# Side-chain swaps in a nanobody against a bacterial endonuclease

The target is a bacterial endonuclease, or possibly one domain of it. The binder, a 116-residue nanobody, is modelled against a site made of both helices and loops.

Target sequence: MNTFEKLYKELKRKYGPPKGQWSLWCKRPKTNKERGKVIIGAILTQRTNWRNVELAIKNLNQAKINSLQDIFRRGPKKIENLIKPSGFYKAKAQYLFNLAKFIIKNYGSLEKMKKEKTEKLKEELLQLKGIGPETADSILLYALDKPIFVIDEYTRRLVKKRKLAKNLSYNFLQKLFEKNLRKDFKLYQDFHALIVIDGKARFG

Starting nanobody sequence: QLQLVESGGGLVQAGGSMRLSCAASGSISGYEMGWHRQAPGKQRELVAAIDGGKGDVDDSVKGRFTISRDNTKNTVYLQMNSLKVEDTAVYYCARRVTGLPSDYYWGQGTQVTVSS

Modelled complex:
Amino acid sequence: MNTFEKLYKELKRKYGPPKGQWSLWCKRPKTNKERGKVIIGAILTQRTNWRNVELAIKNLNQAKINSLQDIFRRGPKKIENLIKPSGFYKAKAQYLFNLAKFIIKNYGSLEKMKKEKTEKLKEELLQLKGIGPETADSILLYALDKPIFVIDEYTRRLVKKRKLAKNLSYNFLQKLFEKNLRKDFKLYQDFHALIVIDGKARFG
Amino acid sequence: QLQLVESGGGLVQAGGSMRLSCAASGSISGYEMGWHRQAPGKQRELVAAIDGGKGDVDDSVKGRFTISRDNTKNTVYLQMNSLKVEDTAVYYCARRVTGLPSDYYWGQGTQVTVSS
Repeated sequence: MNTFEKLYKELKRKYGPPKGQWSLWCKRPKTNKERGKVIIGAILTQRTNWRNVELAIKNLNQAKINSLQDIFRRGPKKIENLIKPSGFYKAKAQYLFNLAKFIIKNYGSLEKMKKEKTEKLKEELLQLKGIGPETADSILLYALDKPIFVIDEYTRRLVKKRKLAKNLSYNFLQKLFEKNLRKDFKLYQDFHALIVIDGKARFG
Repeated sequence: QLQLVESGGGLVQAGGSMRLSCAASGSISGYEMGWHRQAPGKQRELVAAIDGGKGDVDDSVKGRFTISRDNTKNTVYLQMNSLKVEDTAVYYCARRVTGLPSDYYWGQGTQVTVSS
């Protein structure tokens, strides 16, 4: 058992089943509505904390905006005030609309999009304004069940602390984790979530 | 553990200017820094962020607020001009922890009160 597999088992034993954000993001199987909620959450979480995302999602739900189709139909202006708790709300409203439009126009549904190859989907997502590698990979992993490992600052801190590598670049670390783990999106979802949970030190 | 200490807050008349400073106990180079604010009874909101040399501000303060940084002094600044009563809030310096969702190292905050 290599160091990465041992680390996964250590974290899984320590934190148990996912809670909060991760109860949805690690849920398997997901409905298409749940996949859409993950995508909406992934955009809203940019530059904010999860409590603010929950407030924004609550406002959207109260206004009957529950899907990417609803966002596309209503347009970005209609949702700006609803997502204000998440900050940078005019930009995020436009990002959500652009993403919803892309999915509907190019794929029709999340079910059809999920059938497309990971590399093509990543290229397409990265062309959208407001979507960088971490956001794109989070959508691919958590909403579309693609076996792509997500790298963030919690990952880098853990790698540095455990002396797993000296190179901390996104692409290097992504390949490092993927090479040392079986290619399994279920494992990737749980492991990444556990890394974030562990990295949010509660007893510093 | 990173510590962030804000200074420069206080009472100012509407239309006035104020500059906030945030001193970090460690290097801020390579990290996104920001200013958040929380008015009474409201949610804490991001008003300005700076990543590298590129600063950006929320639409509600565009043209009035400017964020800047001095990495050699591990300090972040918020220049606030043309202040309005609705800018009254506690202002928090933050260092972003990248992730989905983001997390933050927070300062303790400094009160800004804009009187009419």

Numbering runs sequentially along each chain, not by an antibody scheme. At the start, the binder's CDR3 lies across target E153, Y154 and R157 and reaches toward W25, T45, W50 and E134. Residues from CDR1, CDR2 and the framework meet target R47, F88 and K90.

All structures and outcomes here are computed: a score for the predicted interface decides each comparison, with no assay behind it. Each round is built on and compared with the best design so far, called the reference. Swaps always refer to binder residues.

## Round 1: T98→R

T98→R, in CDR3, scores above the starting design and becomes the reference. The threonine hydrogen-bonds with target E153, and the arginine keeps that partner through its main chain, including a backbone-to-backbone bond. Elsewhere, binder L100 gains contact with target Q46, while binder L46 leaves target R47 and binder G99 loses its bond to target E134. The new side chain forms no evident salt bridge, so the benefit may come from how the loop sits.

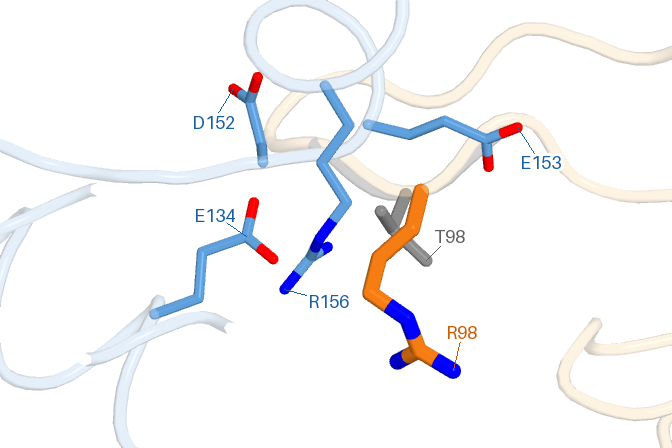
T98→R near target E134, D152, E153 and R156, with the old side chain in gray, the new one in orange and target residues in blue. Dashes in these pictures mark polar contacts in a single prediction; only those that persist from model to model count as bonds in the text.

## Round 2: V97→F and D103→W

The CDR3 pair V97→F and D103→W is strongly disfavored by the calculation, and the reference stays. In the reference, V97 rests against target E153, Y154 and R157, while D103 hydrogen-bonds to target Y154 and forms a salt bridge with K200. The variant cannot be placed reliably on the target. Crowding by the rings and loss of the charge pair are both plausible causes.

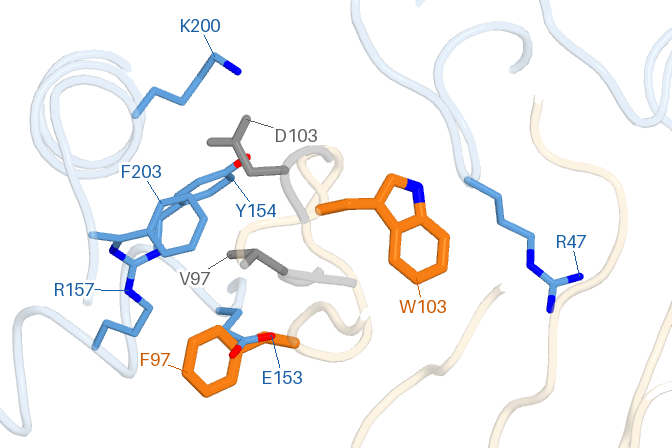
V97→F and D103→W laid onto the reference pose, with target R47, E153, Y154, R157, K200 and F203.

## Round 3: A49→K and L100→R

With A49→K in CDR2 and L100→R in CDR3, the modelled interaction gets much weaker, and neither swap is kept. A49 only grazes target R47. L100 lies against target T45 and Q46, with its backbone bonded to Q21 and E134. No dependable pose emerges for the variant. Lysine may be repelled by target R47, or arginine may fit poorly where a nonpolar leucine sits.

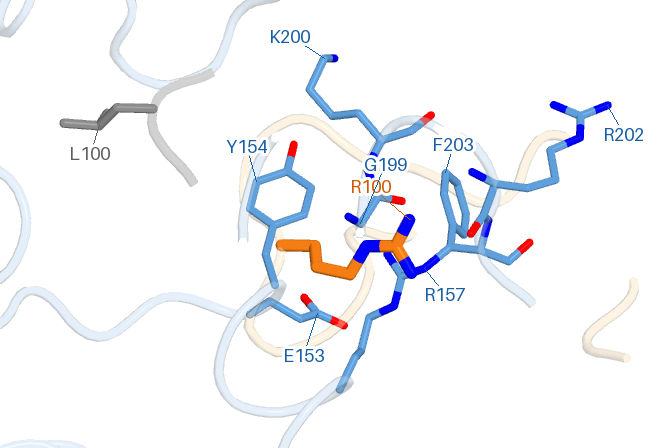
L100→R superimposed on the reference pose, with target E153, Y154, R157, K200 and F203.

## Round 4: R96→Y and D103→Y

R96→Y and D103→Y, both in CDR3, score far below the reference and are dropped. R96 leans on target R47 despite their like charges, so a neutral replacement might seem attractive. Any relief may be outweighed by losing that packing, or the salt bridge from D103 to target K200. The variant's position is too uncertain to tell.

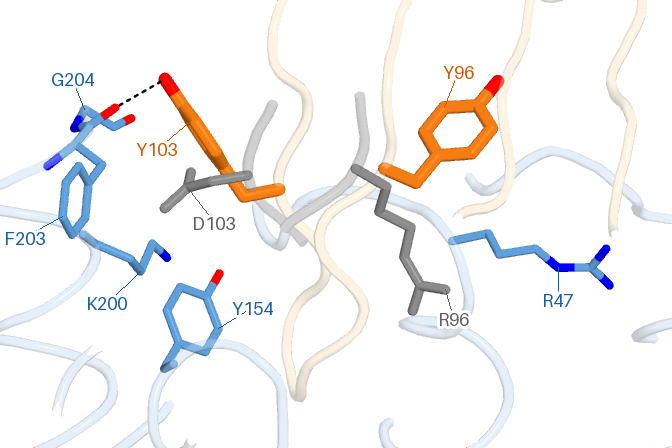
R96→Y and D103→Y with target R47, Y154, K200 and F203.

## Round 5: V57→Y and G99→S

Together, V57→Y in CDR2 and G99→S in CDR3 are expected to help, and both enter the reference. Position 57 only brushes target F88, before and after. G99 makes little contact, whereas serine hydrogen-bonds to target D152 and fits against D152 and Y154. Binder P101 also gains contact with target T45, although binder D58 and D59 lose some links to target F88 through K90. A small hydroxyl meeting a carboxylate is the likelier source of the gain, but neither swap is tested alone.

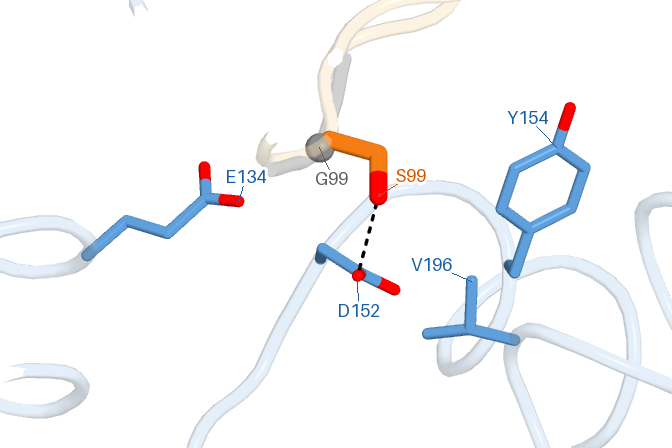
G99→S among target E134, D152, Y154 and V196.

## Round 6: D56→E and L100→Y

The variant with D56→E in CDR2 and L100→Y in CDR3 is far inferior by the score and is set aside. D56 forms a salt bridge with target R47 and touches F88, while L100 nestles against target T45, Q46, E134 and T135. The prediction gives no trustworthy arrangement for their replacements. Glutamate keeps the charge, which points suspicion toward the bulky tyrosine, though the longer acid could also fit badly.

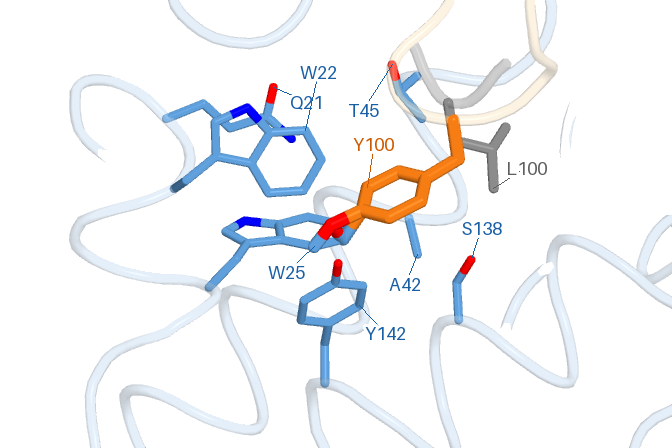
L100→Y with target Q21, W22, W25, T45 and S138.

## Round 7: Y31→K and Y104→F

Y31→K in CDR1 plus Y104→F in CDR3 is favored by the calculation, and the pair carries forward. Position 31 stays at the fringe of target E153. At 104, a hydrogen bond to the backbone of target R47 gives way to packing against T48. This target loop may suit a plain ring better than a hydroxyl-bearing one, but lysine's longer-range attraction to target E153 could contribute too.

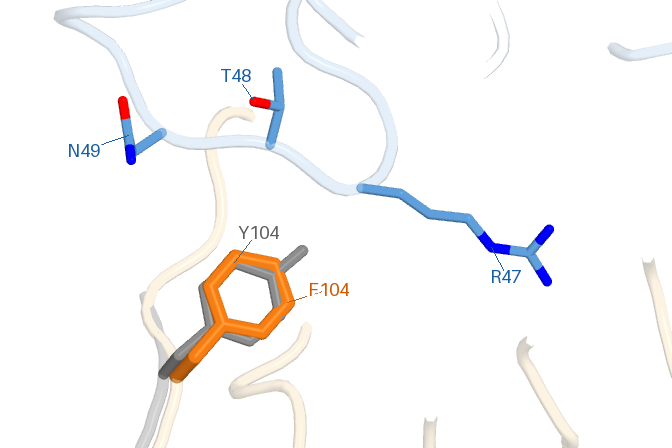
Y104→F beside target R47, T48 and N49.

## Round 8: V97→N

V97→N, in CDR3, is expected to hurt badly, so valine stays. It sits against target E153, Y154, R157 and F203, whose rings and side-chain stems offer a nonpolar surface. With asparagine, the model finds no convincing placement. The two residues are similar in size, which suggests that valine's hydrophobicity or branched shape matters.

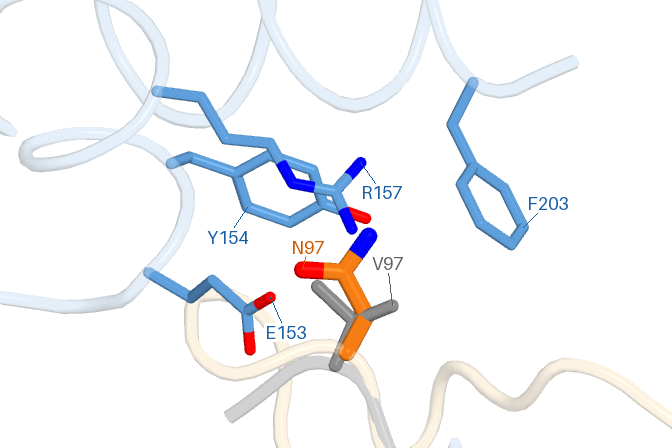
V97→N overlaid on the reference pose, with target E153, Y154, R157 and F203.

## Round 9: P101→F

After P101→F in CDR3, the modelled interaction gets stronger, giving a new reference. Proline touches target T45, N49 and W50. Phenylalanine reaches target Q21, W22, W25 and W50, and its backbone bonds to K200. Nearby, binder L100 trades a backbone bond with target Q21 for one with T45, and binder F104 gains contact with target N49. An aromatic ring probably fills this tryptophan-lined area better than the compact proline does.

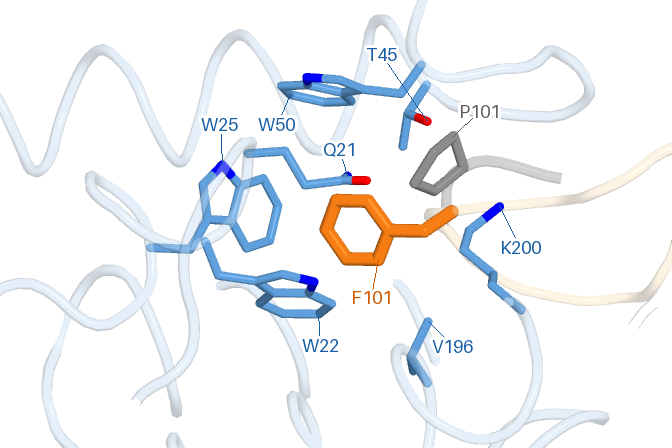
P101→F with target Q21, W22, W25, W50 and K200.

## Round 10: D103→P

D103→P, in CDR3, scores far below the reference and is not kept. Proline still lies against target Y154 and F203 and adds R157, but the hydrogen bonds to Y154 and the salt bridge to K200 disappear. Target E153 also loses its salt bridge with binder R95 and its backbone-to-backbone bond with binder R98. Packing apparently cannot replace these polar links, and proline may distort the loop as well.

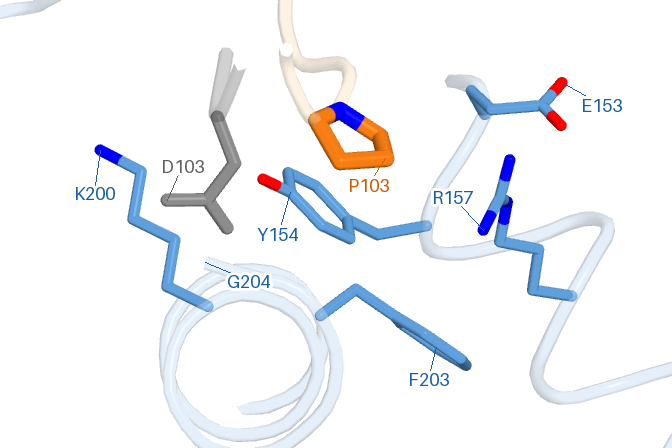
D103→P near target E153, Y154, R157, K200 and F203.

## Round 11: A49→E

A49→E, in CDR2, scores about level with the reference, which keeps its alanine. A49 contacts target F88, whereas glutamate forms a salt bridge with target R47. Binder E32 loses its own bridge to R47, and binder D59 gains one to target K90. One acid seems simply to replace another at R47, for little net change.

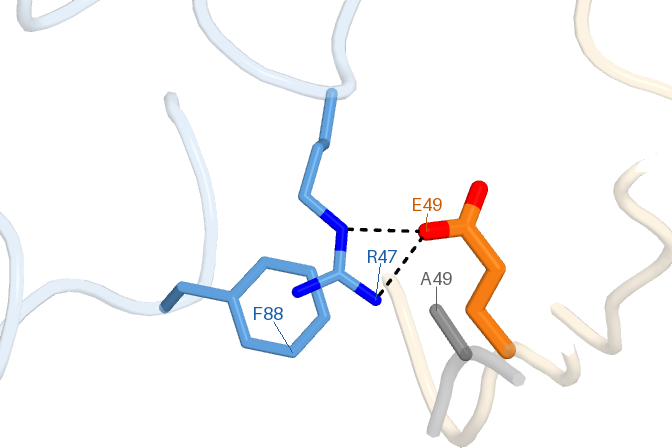
A49→E beside target R47 and F88.

## Round 12: D56→V

The CDR2 swap D56→V is disfavored by the calculation, and aspartate remains. Valine preserves the contact with target F88 but gives up both the packing and the salt bridge with R47. That loss is the likely cost, even though binder L100 regains contact with target T135.

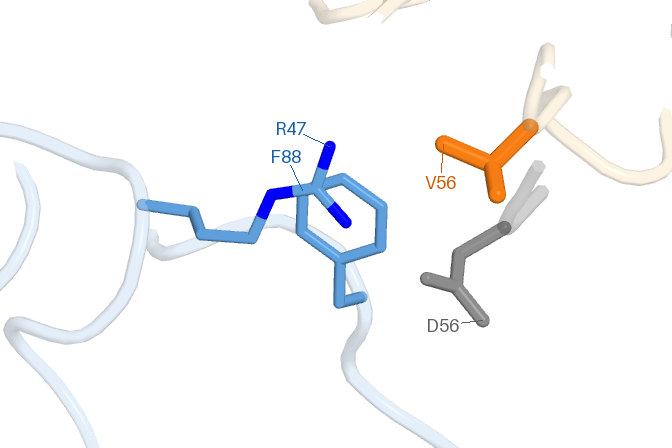
D56→V next to target R47 and F88.

## Round 13: L100→T and Y105→G

L100→T and Y105→G, both in CDR3, make the modelled interaction much weaker, and the reference holds. Threonine retains leucine's contacts with target T45 and E134 and adds a hydrogen bond to E134. Glycine loses tyrosine's hydrogen bond to target R157 and its packing with F203. Binder R95 and R98 also lose their bonds to target E153. Removing the tyrosine looks the more damaging change, although the pairing leaves this unproven.

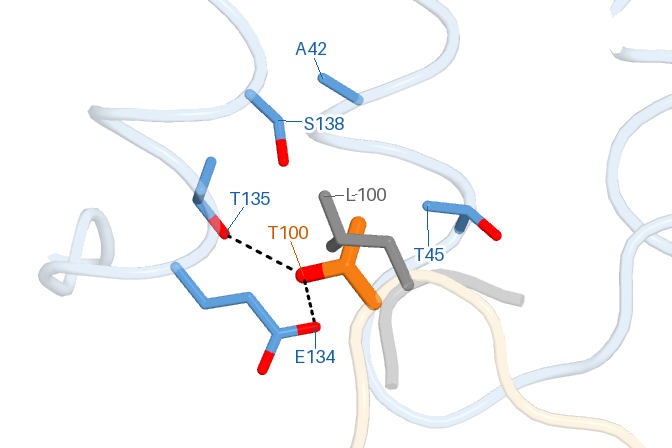
L100→T among target A42, T45, E134, T135 and S138.

## Round 14: D56→V and D58→V

Combined, D56→V and D58→V in CDR2 are far inferior by the score and are discarded. V56 again lacks the salt bridge to target R47. D58 only skims target F88 and Y89, and V58 has no lasting contact. The drop exceeds that for D56→V alone, so the second valine appears to add a cost, which its sparse contacts do not explain.

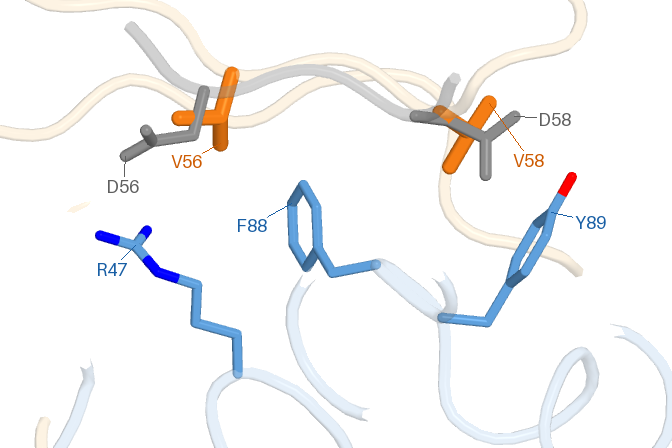
D56→V and D58→V with target R47, F88 and Y89.

## Round 15: S99→T and F101→P

S99→T with F101→P, in CDR3, is heavily disfavored by the calculation, leaving the reference unchanged. S99 bonds to target D152 and F101 lies among the target's tryptophans, but their replacements cannot be located with confidence. Restoring proline undoes the swap from round 9. Since earlier references dock with proline, threonine's extra methyl may also crowd target D152 and Y154.

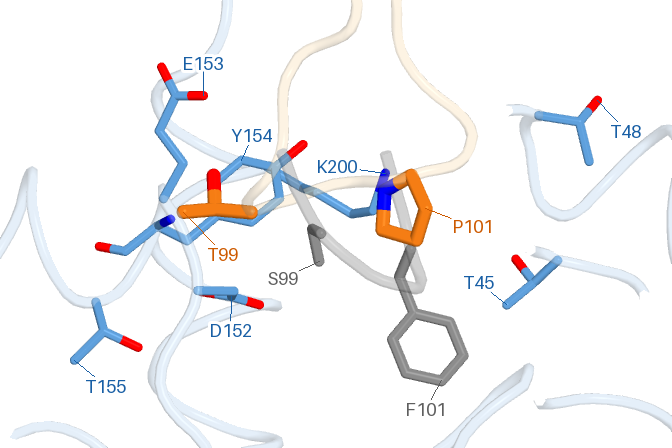
S99→T and F101→P laid onto the reference pose, with target T45, T48, D152, Y154 and K200.

## The resulting design

The best of the series is the reference from round 9, carrying Y31→K, V57→Y, T98→R, G99→S, P101→F and Y104→F. It scores far above the start, and its interface is predicted with confidence.

Final nanobody sequence: QLQLVESGGGLVQAGGSMRLSCAASGSISGKEMGWHRQAPGKQRELVAAIDGGKGDYDDSVKGRFTISRDNTKNTVYLQMNSLKVEDTAVYYCARRVRSLFSDFYWGQGTQVTVSS

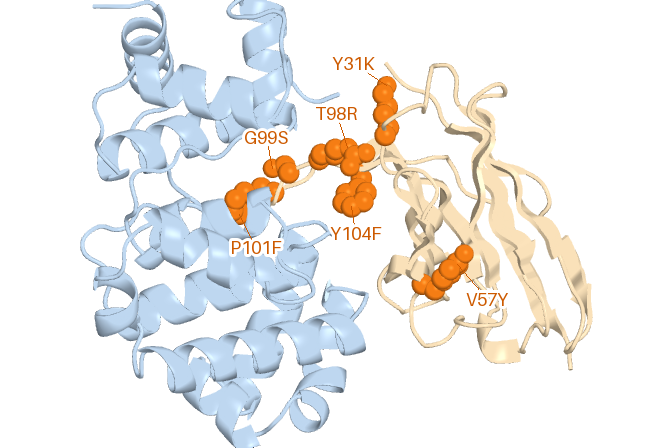
The whole final complex, with the target in pale blue, the binder in pale orange and side chains that differ from the start as orange spheres.

## What this target wants from a binder

The predictions favor an interface carried by CDR3. Single swaps support a compact hydrophobic residue at binder 97, arginine over threonine at 98, an aromatic ring at 101 facing the target's tryptophans, and aspartate at 103 for target Y154 and K200. Paired swaps suggest, less firmly, serine at 99 for target D152, leucine at 100, phenylalanine at 104 and tyrosine at 105. Outside CDR3, the predictions favor keeping binder D56, which joins binder E32 in pairing with target R47, and probably binder D58. Another acid at 49 brings no computed gain.

The calculation argues against asparagine at 97, proline at 103 and stripping the charge from 56. Every variant with a bulkier residue at 97, 100 or 103 also scores far lower, though each carries two swaps. Within this stretch of CDR3, the place where a new ring is predicted to help is position 101.